Fitting an Antibody to an Acidic, Partly Hydrophobic Site

How can an antibody cover a surface where carboxylates lie beside nonpolar side chains? Burying a carboxylate strips away water that polar partners must replace, while hydrophobic patches call for a close fit. Our target, a nucleotidyltransferase domain-containing protein from Acidobacteriaceae, poses both problems. The structures and binding effects here are model predictions, and experiments might show otherwise.

Target: MRLTMLTAEQVRSTLETLSPTEEKVDLAVRTAIEIARPSRVILFGSWPRGEARWDSDLDLAVLVEDEYEAEIPLRRRQLRRKLDEIPMSIDLVFTTESCAKSFLDSINSIYFKILREGKTVYERDVSNQSANSAA

Starting antibody Fv: VH: QVQLVQSGAEVKKPGASVKVSCKASGYTFTSYYINWVRQAPGQGLEWMGNINPKNGVTNYNEKFKNRVTMTRDTSTSTVYMELSSLRSEDTAVYYCARYYDNAWDYWGQGTLVTVSS VL: DIVMTQSPDSLAVSLGERATINCKSSQSIFSYLRQKYYLTWYQQKPGQPPKLLIYWASTRASGVPDRFSGSGSGTDFTLTISSLQAEDVAVYYCQNNLKSTATFGGGTKVEIK

Folding the sequences together gives this model.
């Protein structure tokens, strides 16, 4: 809804602005957290390196705990639909923690780029879930 | 020394238009958005819109969208805000401010626009 | 879309005492990219333009005295003046820049008691 409420001037501003599209990146990450309920969200590629241009893809990795593997197809479809409302090109990798780790030794692997070169922008606080009263 | 210097105070009648200038110096004019905000007497700050001085693209607050026009002249490093169909409620001090890194770090001195019948 | 609510509307504090100003956003203004909040504080003295105090919720702008500090998380933010000075009499505004638009709180007037 809110992304479909973008005006022609908002779209024009986004396409021609001098500033990076940080607001859209933040929106994409928030959307991933809310829809996919991940263990981690990781940005990789040009955005975490500060090399992004107005026409650069956002490379977004969404990881879930292995126990949620069966839910990935549904969560990925729901997330993809919402991300497509953002006027930005977003490449989505959606997998489990263990799947991503199993390819860490291959420097040509997308998972090497994600886990070795990426920037984790969200990670679920497992200690709070376990402790409940730690605060 | 970053400076934003605005044009002088204006007195207008209802229905008229006003055009306030904001001349920038001491930095690369085209690299930073300029925001416009107004403040009615005894009131808070109300954002009107901004302009990208490199390409002239604007974003307007919906409240003013049909009455405000923001432009720039890169040869003089100056932005302009024009407000039309003035009403008494438009009496305010109008400020320009430079955007950088989630902050409005430099502000113009303000331009009082008085709309009276 | 995001409403910024300041409290109190006015505050009287004795010289040398602590002043605390609150600002609440109607939604999260957290930047996952920057790992900081899109929250800025300004000071405005009578007859003057606003002056930048704090940006990214807790970063003091250049030249701002140490007695000014910003804090907060989630949707609740605080500007603290640890020991009020005579020159701190002003109106203080919080601001959100999350969507490249500005939304200001209603302001908090700080006076000497």
């Amino acid at each position: 809804m809110r992304l479909t409420m973008l005006t022609a001037e908002q779209v024009r501003s986004t396409l021609e602005t001098l500033s990076p599209t940080e607001e859209k990146v933040d929106l994409a990450v928030r959307t991933a957290i809310e829809i996919a309920r991940p263990s981690r969200v990781i940005l990789f590629g040009s955005w975490p390196r500060g090399e992004a241009r107005w026409d650069s893809d956002l490379d977004l990795a969404v990881l879930v705990e292995d126990e949620y593997e069966a839910e990935i197809p549904l969560r990925r479809r729901q997330l993809r639909r919402k991300l497509d409302e953002i006027p930005m090109s977003i490449d989505l990798v959606f997998t489990t923690e263990s799947c991503a780790k199993s390819f860490l030794d291959s420097i040509n692997s997308i998972y090497f780029k994600i886990l070795r070169e990426g920037k984790t922008v969200y990670e679920r606080d497992v200690s709070n879930q376990s402790a409940n009263s730690a605060a | 020394q970053v400076q934003l210097v605005q044009s002088g105070a204006e007195v207008k009648k209802p229905g008229a238009s006003v055009k306030v200038s904001c001349k920038a110096s001491g930095y690369t004019f085209t690299s930073y958005y300029i925001n416009w905000v107004r403040q009615a007497p005894g009131q808070g700050l109300e954002w009107m819109g901004n302009i990208n001085p490199k390409n002239g693209v604007t974003n307007y607050n919906e409240k003013f969208k049909n009455r405000v026009t923001m432009t720039r002249d890169t040869s003089t490093s100056t932005v302009y805000m024009e407000l039309s169909s003035l009403r008494s409620e438009d009496t305010a001090v109008y400020y320009c401010a430079r955007y950088y890194d989630n902050a409005w770090d430099y502000w113009g001195q303000g331009t009082l626009v008085t709309v009276s019948s | 879309d995001i409403v910024m609510t300041q409290s109190p509307d006015s505050l009287a504090v004795s010289l040398g005492e602590r002043a605390t100003i609150n600002c609440k956003s109607s939604q999260s203004i957290f930047s996952y990219l920057r790992q900081k909040y899109y929250l800025t504080w300004y000071q405005q003295k009578p007859g003057q333009p606003p002056k930048l105090l704090i940006y990214w919720a807790s970063t003091r702008a250049s030249g701002v005295p140490d007695r000014f500090s910003g804090s907060g998380s989630g949707t609740d933010f605080t500007l603290t003046i640890s020991s009020l000075q005579a020159e701190d009499v002003a109106v203080y505004y919080c601001q959100n820049n999350l969507k490249s638009t500005a939304t200001f709180g209603g302001g908090t007037k700080v006076e000497i008691k």

Numbering is sequential along each chain, and antibody residues are marked heavy or light. Initially, light CDR-L1 lies against target D26 and its neighbors, light CDR-L3 meets target E23, and heavy CDR-H2 touches target S13 and E16. Each design is compared with the template, the best sequence so far.

We begin with light S31H and light N97K. The bottom line is far poorer predicted binding. Light S31 hydrogen-bonds to target D26, while light N97 only grazes target E23. The variant has no reliable pose. Histidine may crowd the serine's space, but the two mutations cannot be separated.

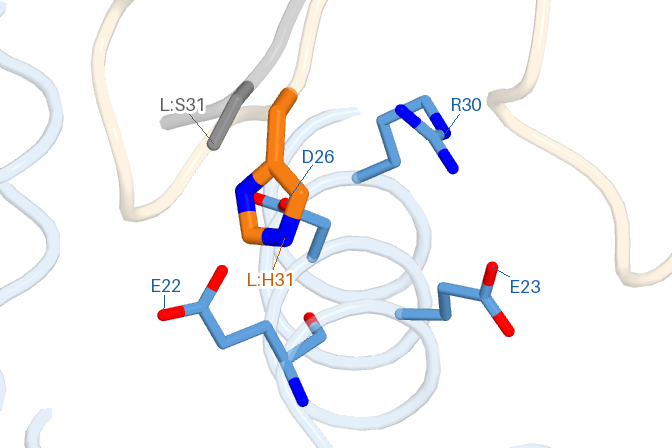
Light S31H overlaid on the template's pose near target E22, E23, D26 and R30, with the old side chain gray, the new one orange and target residues blue. Throughout, dashed lines are the polar contacts of just the one model drawn; a bond that most other predictions lack is treated as absent in the text.

With light K99H and light S100K, predicted engagement of the target wanes. Both original residues hydrogen-bond to target E23 through the backbone, and light S100 adds a further hydrogen bond. No dependable pose emerges. Lysine complements glutamate in charge, but may be unable to reproduce serine's short-range geometry.

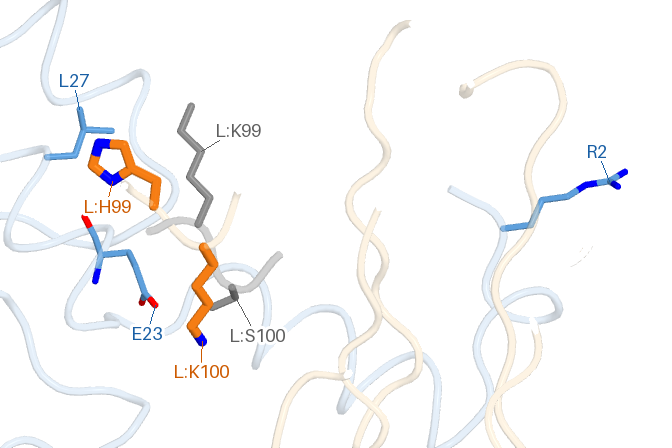
Light K99H and S100K with target R2, E23 and L27.

Given light Y38D and light L98R, modelled affinity seems lower than the template's. Light Y38 hydrogen-bonds to target D26, and light L98 lies at the fringe of target E23 and R30. The new pose is uncertain, though either mutation could bring like charges together: aspartate near target D26, or arginine near target R30.

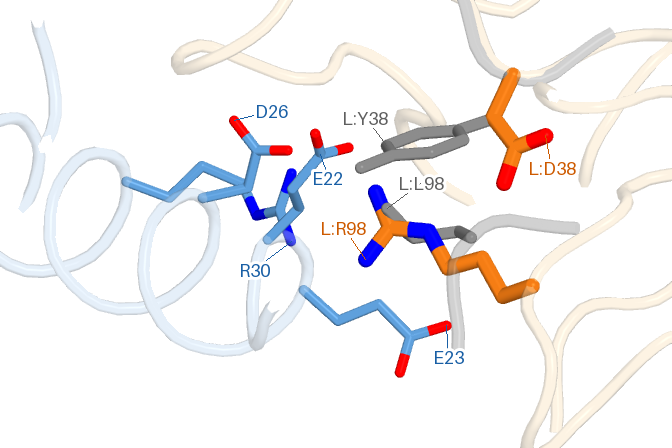
Light L98R and Y38D overlaid on the template's pose near target E22, E23, D26 and R30.

For light L98F, the bottom line is improved predicted binding. Where leucine hardly reaches target E23 and R30, phenylalanine rests against both, plausibly because its broad ring covers their aliphatic portions. The pose shifts: heavy Y33 meets target P20, heavy Y99 meets target S19, and light S28 gains a backbone hydrogen bond to target R30. Heavy N55 and V57 lose their contacts. This design becomes the template.

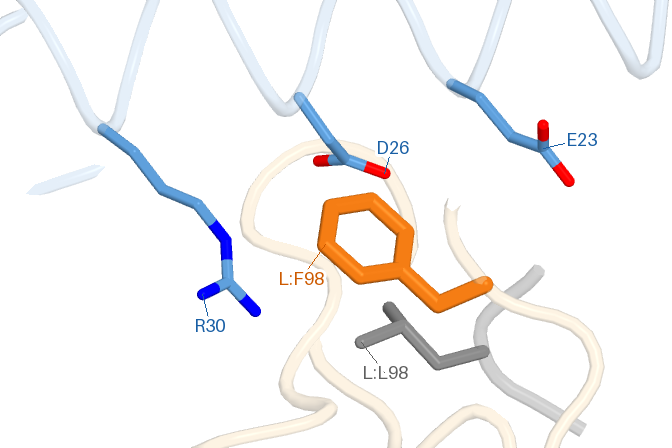
Light L98F with target E23, D26 and R30.

Under light S28Q and light Y32D, computed engagement falls sharply. Light S28 has its bond to target R30, while light Y32 lies against target V29, R30, I33, V121 and Y122 and makes a backbone hydrogen bond to target D26. The variant cannot be placed reliably. A small, charged aspartate probably suits this largely nonpolar patch badly, though the glutamine may contribute.

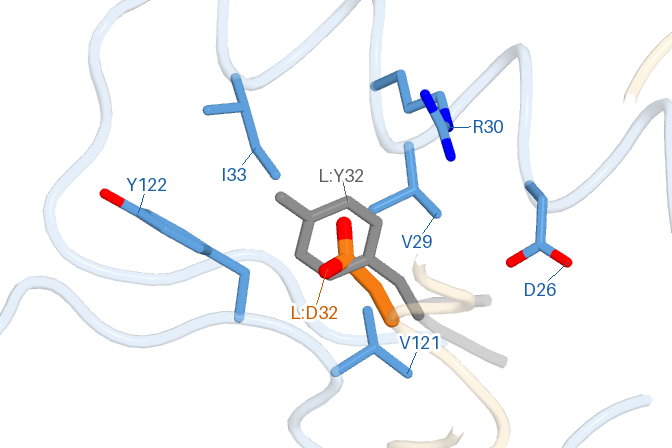
Light Y32D overlaid on the template's pose near target D26, V29, R30, I33, V121 and Y122.

Combining light F98L with light K99E appears to lower predicted affinity, and leaves the pose unresolved. The reversion removes the ring from target E23 and R30. Light K99, now only brushing target E23, gives way to a carboxylate that could repel it.

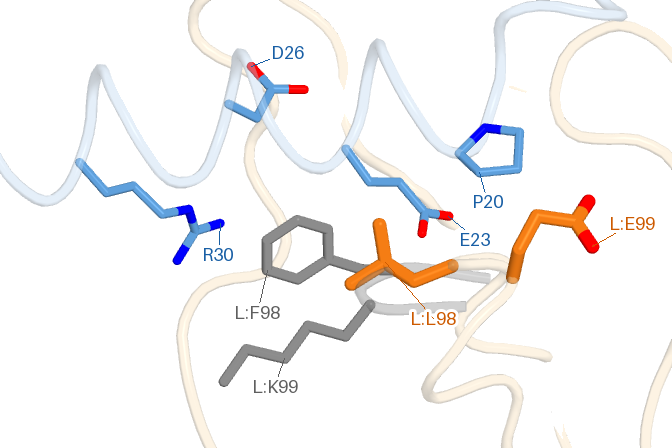
Light F98L and K99E overlaid on the template's pose near target P20, E23, D26 and R30.

On light S31P, the verdict is much poorer predicted binding. Serine's hydrogen bond to target D26 is no longer possible, and no convincing pose is found. Proline also lacks an amide hydrogen and restricts the backbone, so it may distort the loop.

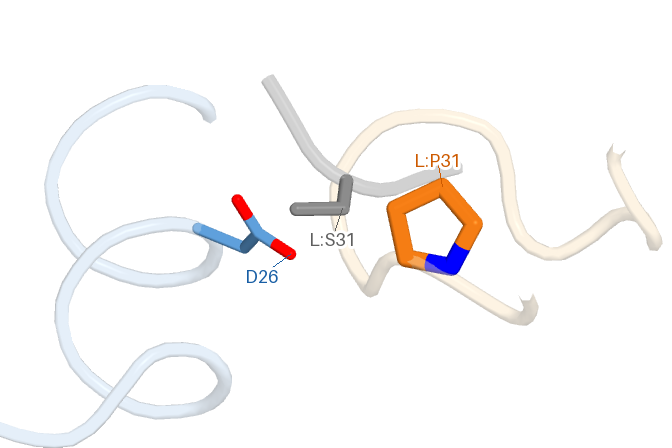
Light S31P with target D26.

With heavy Y100K and light K99F, modelled engagement weakens. Heavy Y100 touches target R12, whereas its replacement finds no stable partner. Light F99 settles against target E23 and L27, more contact than lysine makes, but the pose moves. Heavy Y99 trades target S19 for a hydrogen bond to target E23, and heavy Y33 leaves target P20. A local gain need not help the whole interface.

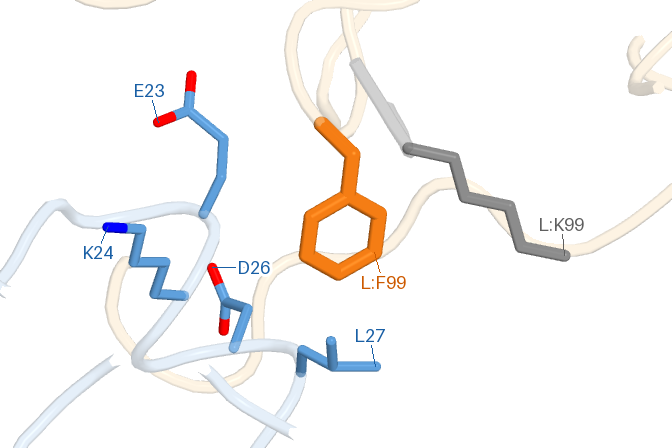
Light K99F near target E23, K24, D26 and L27, with the template overlaid on the new pose.

After light Y32F and light S100G, predicted affinity looks far lower than the template's, with no trustworthy pose. Phenylalanine keeps the ring that covers target V29, I33 and their neighbors, but drops the hydroxyl. Glycine removes the serine side chain at target E23 and may loosen that loop. Either loss could be responsible.

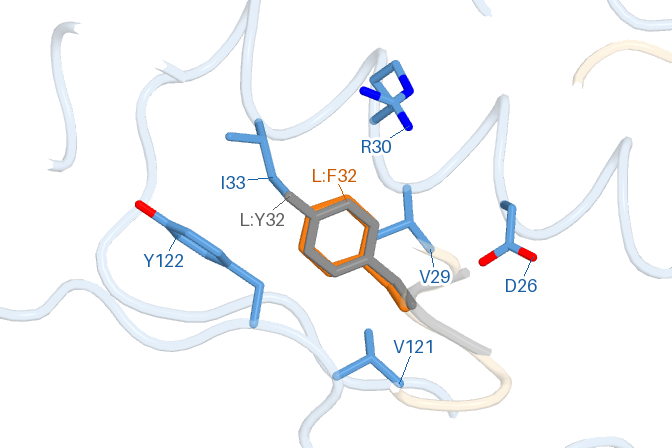
Light Y32F with target D26, V29, R30, I33, V121 and Y122.

Light Y32L with light R34K comes down to far poorer predicted binding, again without a settled pose. Leucine offers the patch around target V29 less surface than tyrosine. Lysine keeps the charge of light R34, which forms a salt bridge with target E22, but has a shorter reach and no guanidinium. Conserving chemical class is apparently insufficient for this pair.

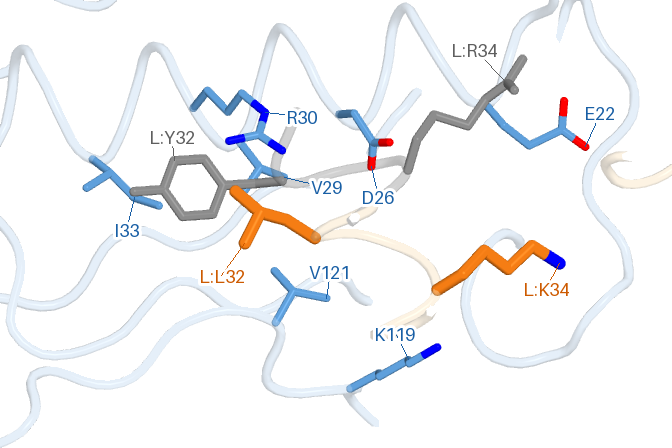
Light Y32L and R34K with target E22, D26, V29, R30, I33, K119 and V121.

With heavy D101N, predicted engagement drops steeply, and the variant's placement is unclear. Heavy D101 sits near the like-charged target E16, so neutralizing it might be expected to help. The contacts do not explain this result.

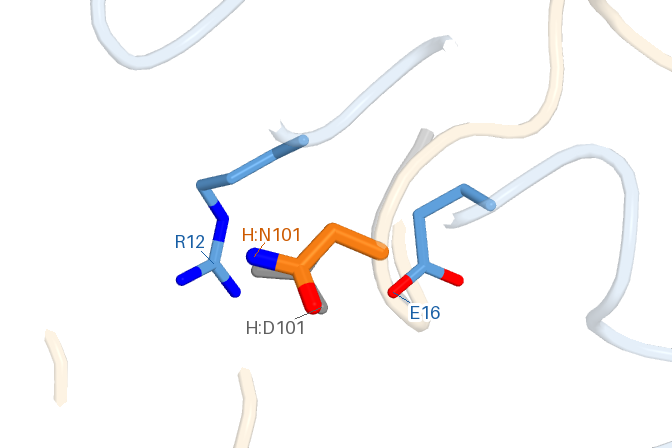
Heavy D101N overlaid on the template's pose near target R12 and E16.

For heavy Y100K alone, computed affinity seems about the same, and the template stays. Tyrosine's contact with target R12 disappears, and lysine makes no lasting substitute. That contact looks dispensable, which points to light K99F as the likelier liability in the earlier pair.

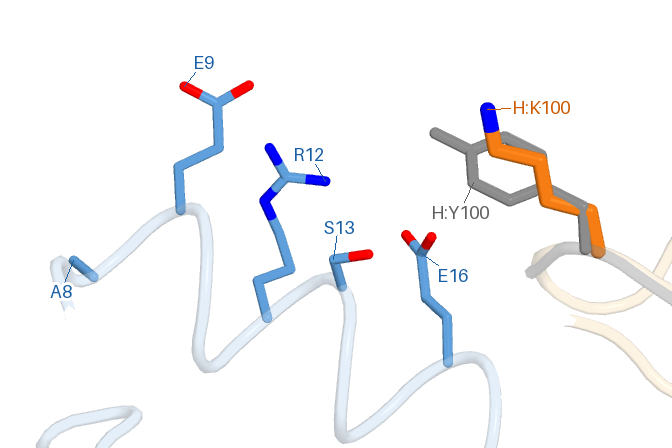
Heavy Y100K with target A8, E9, R12, S13 and E16.

The bottom line on heavy Y33V and light S31G is essentially unaffected predicted binding, so neither is kept. Valine gives up tyrosine's contact with target P20, and glycine only skims target D26. As the pose shifts, light R34 gains packing with target E22 and light S28 loses its bond to target R30. Since glycine is tolerated here, the histidine and proline results may reflect bulk or backbone shape more than a missing hydrogen bond.

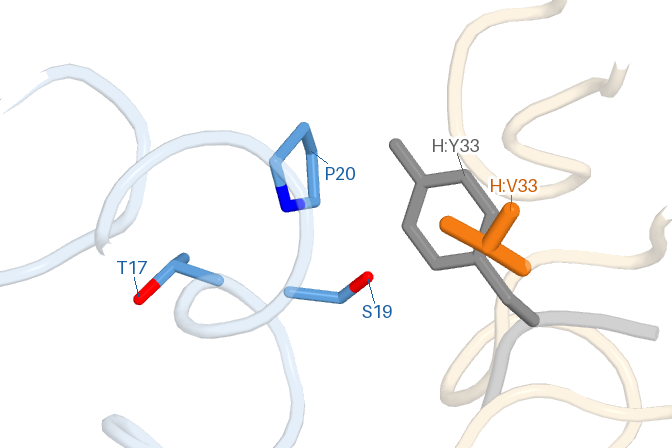
Heavy Y33V with target T17, S19 and P20.

With light Y38R and light K99L, predicted engagement intensifies. Like the tyrosine, light R38 lies against target E23, but it forms salt bridges with target E23 and D26 in place of a hydrogen bond to the latter. Light L99 reaches target P20 and regains the backbone bond to target E23. Light S28 and F98 release target R30, and heavy Y99 releases target S19. A cation between carboxylates is an appealing explanation, although leucine may share the credit. Both mutations enter the template.

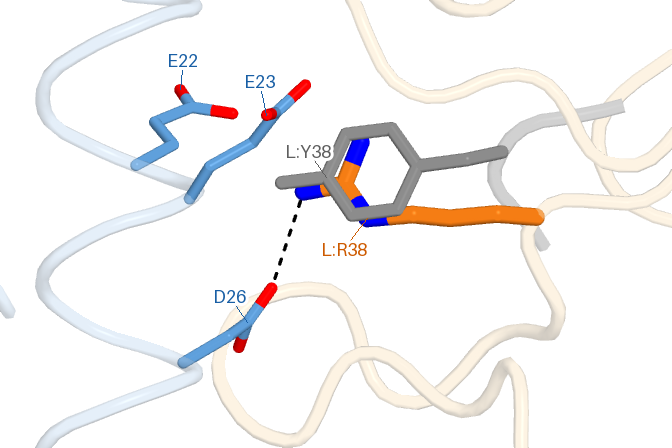
Light Y38R with target E22, E23 and D26.

With heavy Y32D and light L33Y, modelled affinity appears higher than the template's. Heavy D32 abandons tyrosine's contact with target E16. Light Y33 retains leucine's packing with target E22, V25 and W47 and its backbone bonds to target D26 and K119, while also reaching target L43 and hydrogen-bonding to the backbone of target W47. The pose adjusts: heavy N55 bonds to target E16 and light R34 packs against target E22, but light R38 loses its salt bridge to target E23 and light L99 leaves target P20. Tyrosine plausibly fills its pocket better, though it is not tested alone. Both mutations are kept.

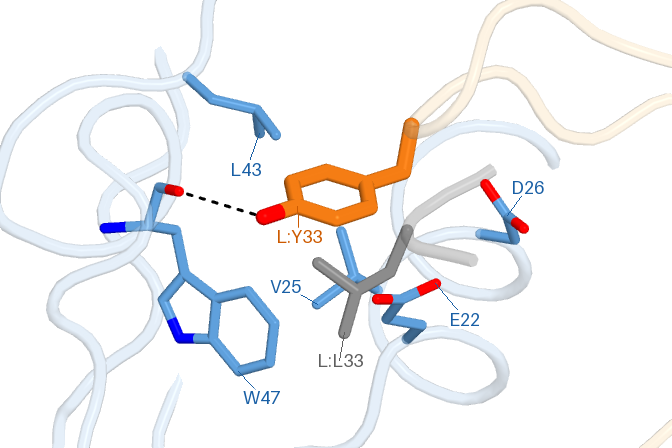
Light L33Y with target E22, V25, D26, L43 and W47.

This design is the best overall, carrying heavy Y32D and light L33Y, Y38R, L98F and K99L. Its predicted binding is far better than the start's, and its interface is modelled with moderate confidence.

Final antibody Fv: VH: QVQLVQSGAEVKKPGASVKVSCKASGYTFTSDYINWVRQAPGQGLEWMGNINPKNGVTNYNEKFKNRVTMTRDTSTSTVYMELSSLRSEDTAVYYCARYYDNAWDYWGQGTLVTVSS VL: DIVMTQSPDSLAVSLGERATINCKSSQSIFSYYRQKYRLTWYQQKPGQPPKLLIYWASTRASGVPDRFSGSGSGTDFTLTISSLQAEDVAVYYCQNNFLSTATFGGGTKVEIK

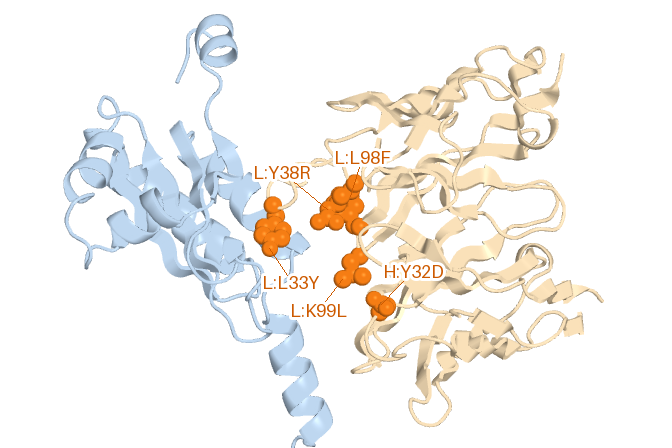
The final complex, with the target pale blue, the antibody pale orange and side chains that differ from the start as orange spheres.

What does this target want? The predictions favor an interface carried by the light chain. Tyrosines suit light 32, over target V29, I33, V121 and Y122, and light 33, against target V25, L43 and W47. Arginines at light 34 and 38 pair with target E22 and D26, while light Q35 bonds to the backbone of target V121. Around target E23, the favored set is light F98, L99 and S100. Much of this rests on paired mutations, and only light L98F shows a benefit in isolation. At the periphery, heavy N55 and R72 meet target E16 and E9.

The predictions also favor keeping light 31 small, as serine or glycine, and retaining heavy D101. They argue against proline at light 31 and, more tentatively, against replacing light Y32 or S100, putting phenylalanine at light 99, or adding carboxylates beside target E23 and D26.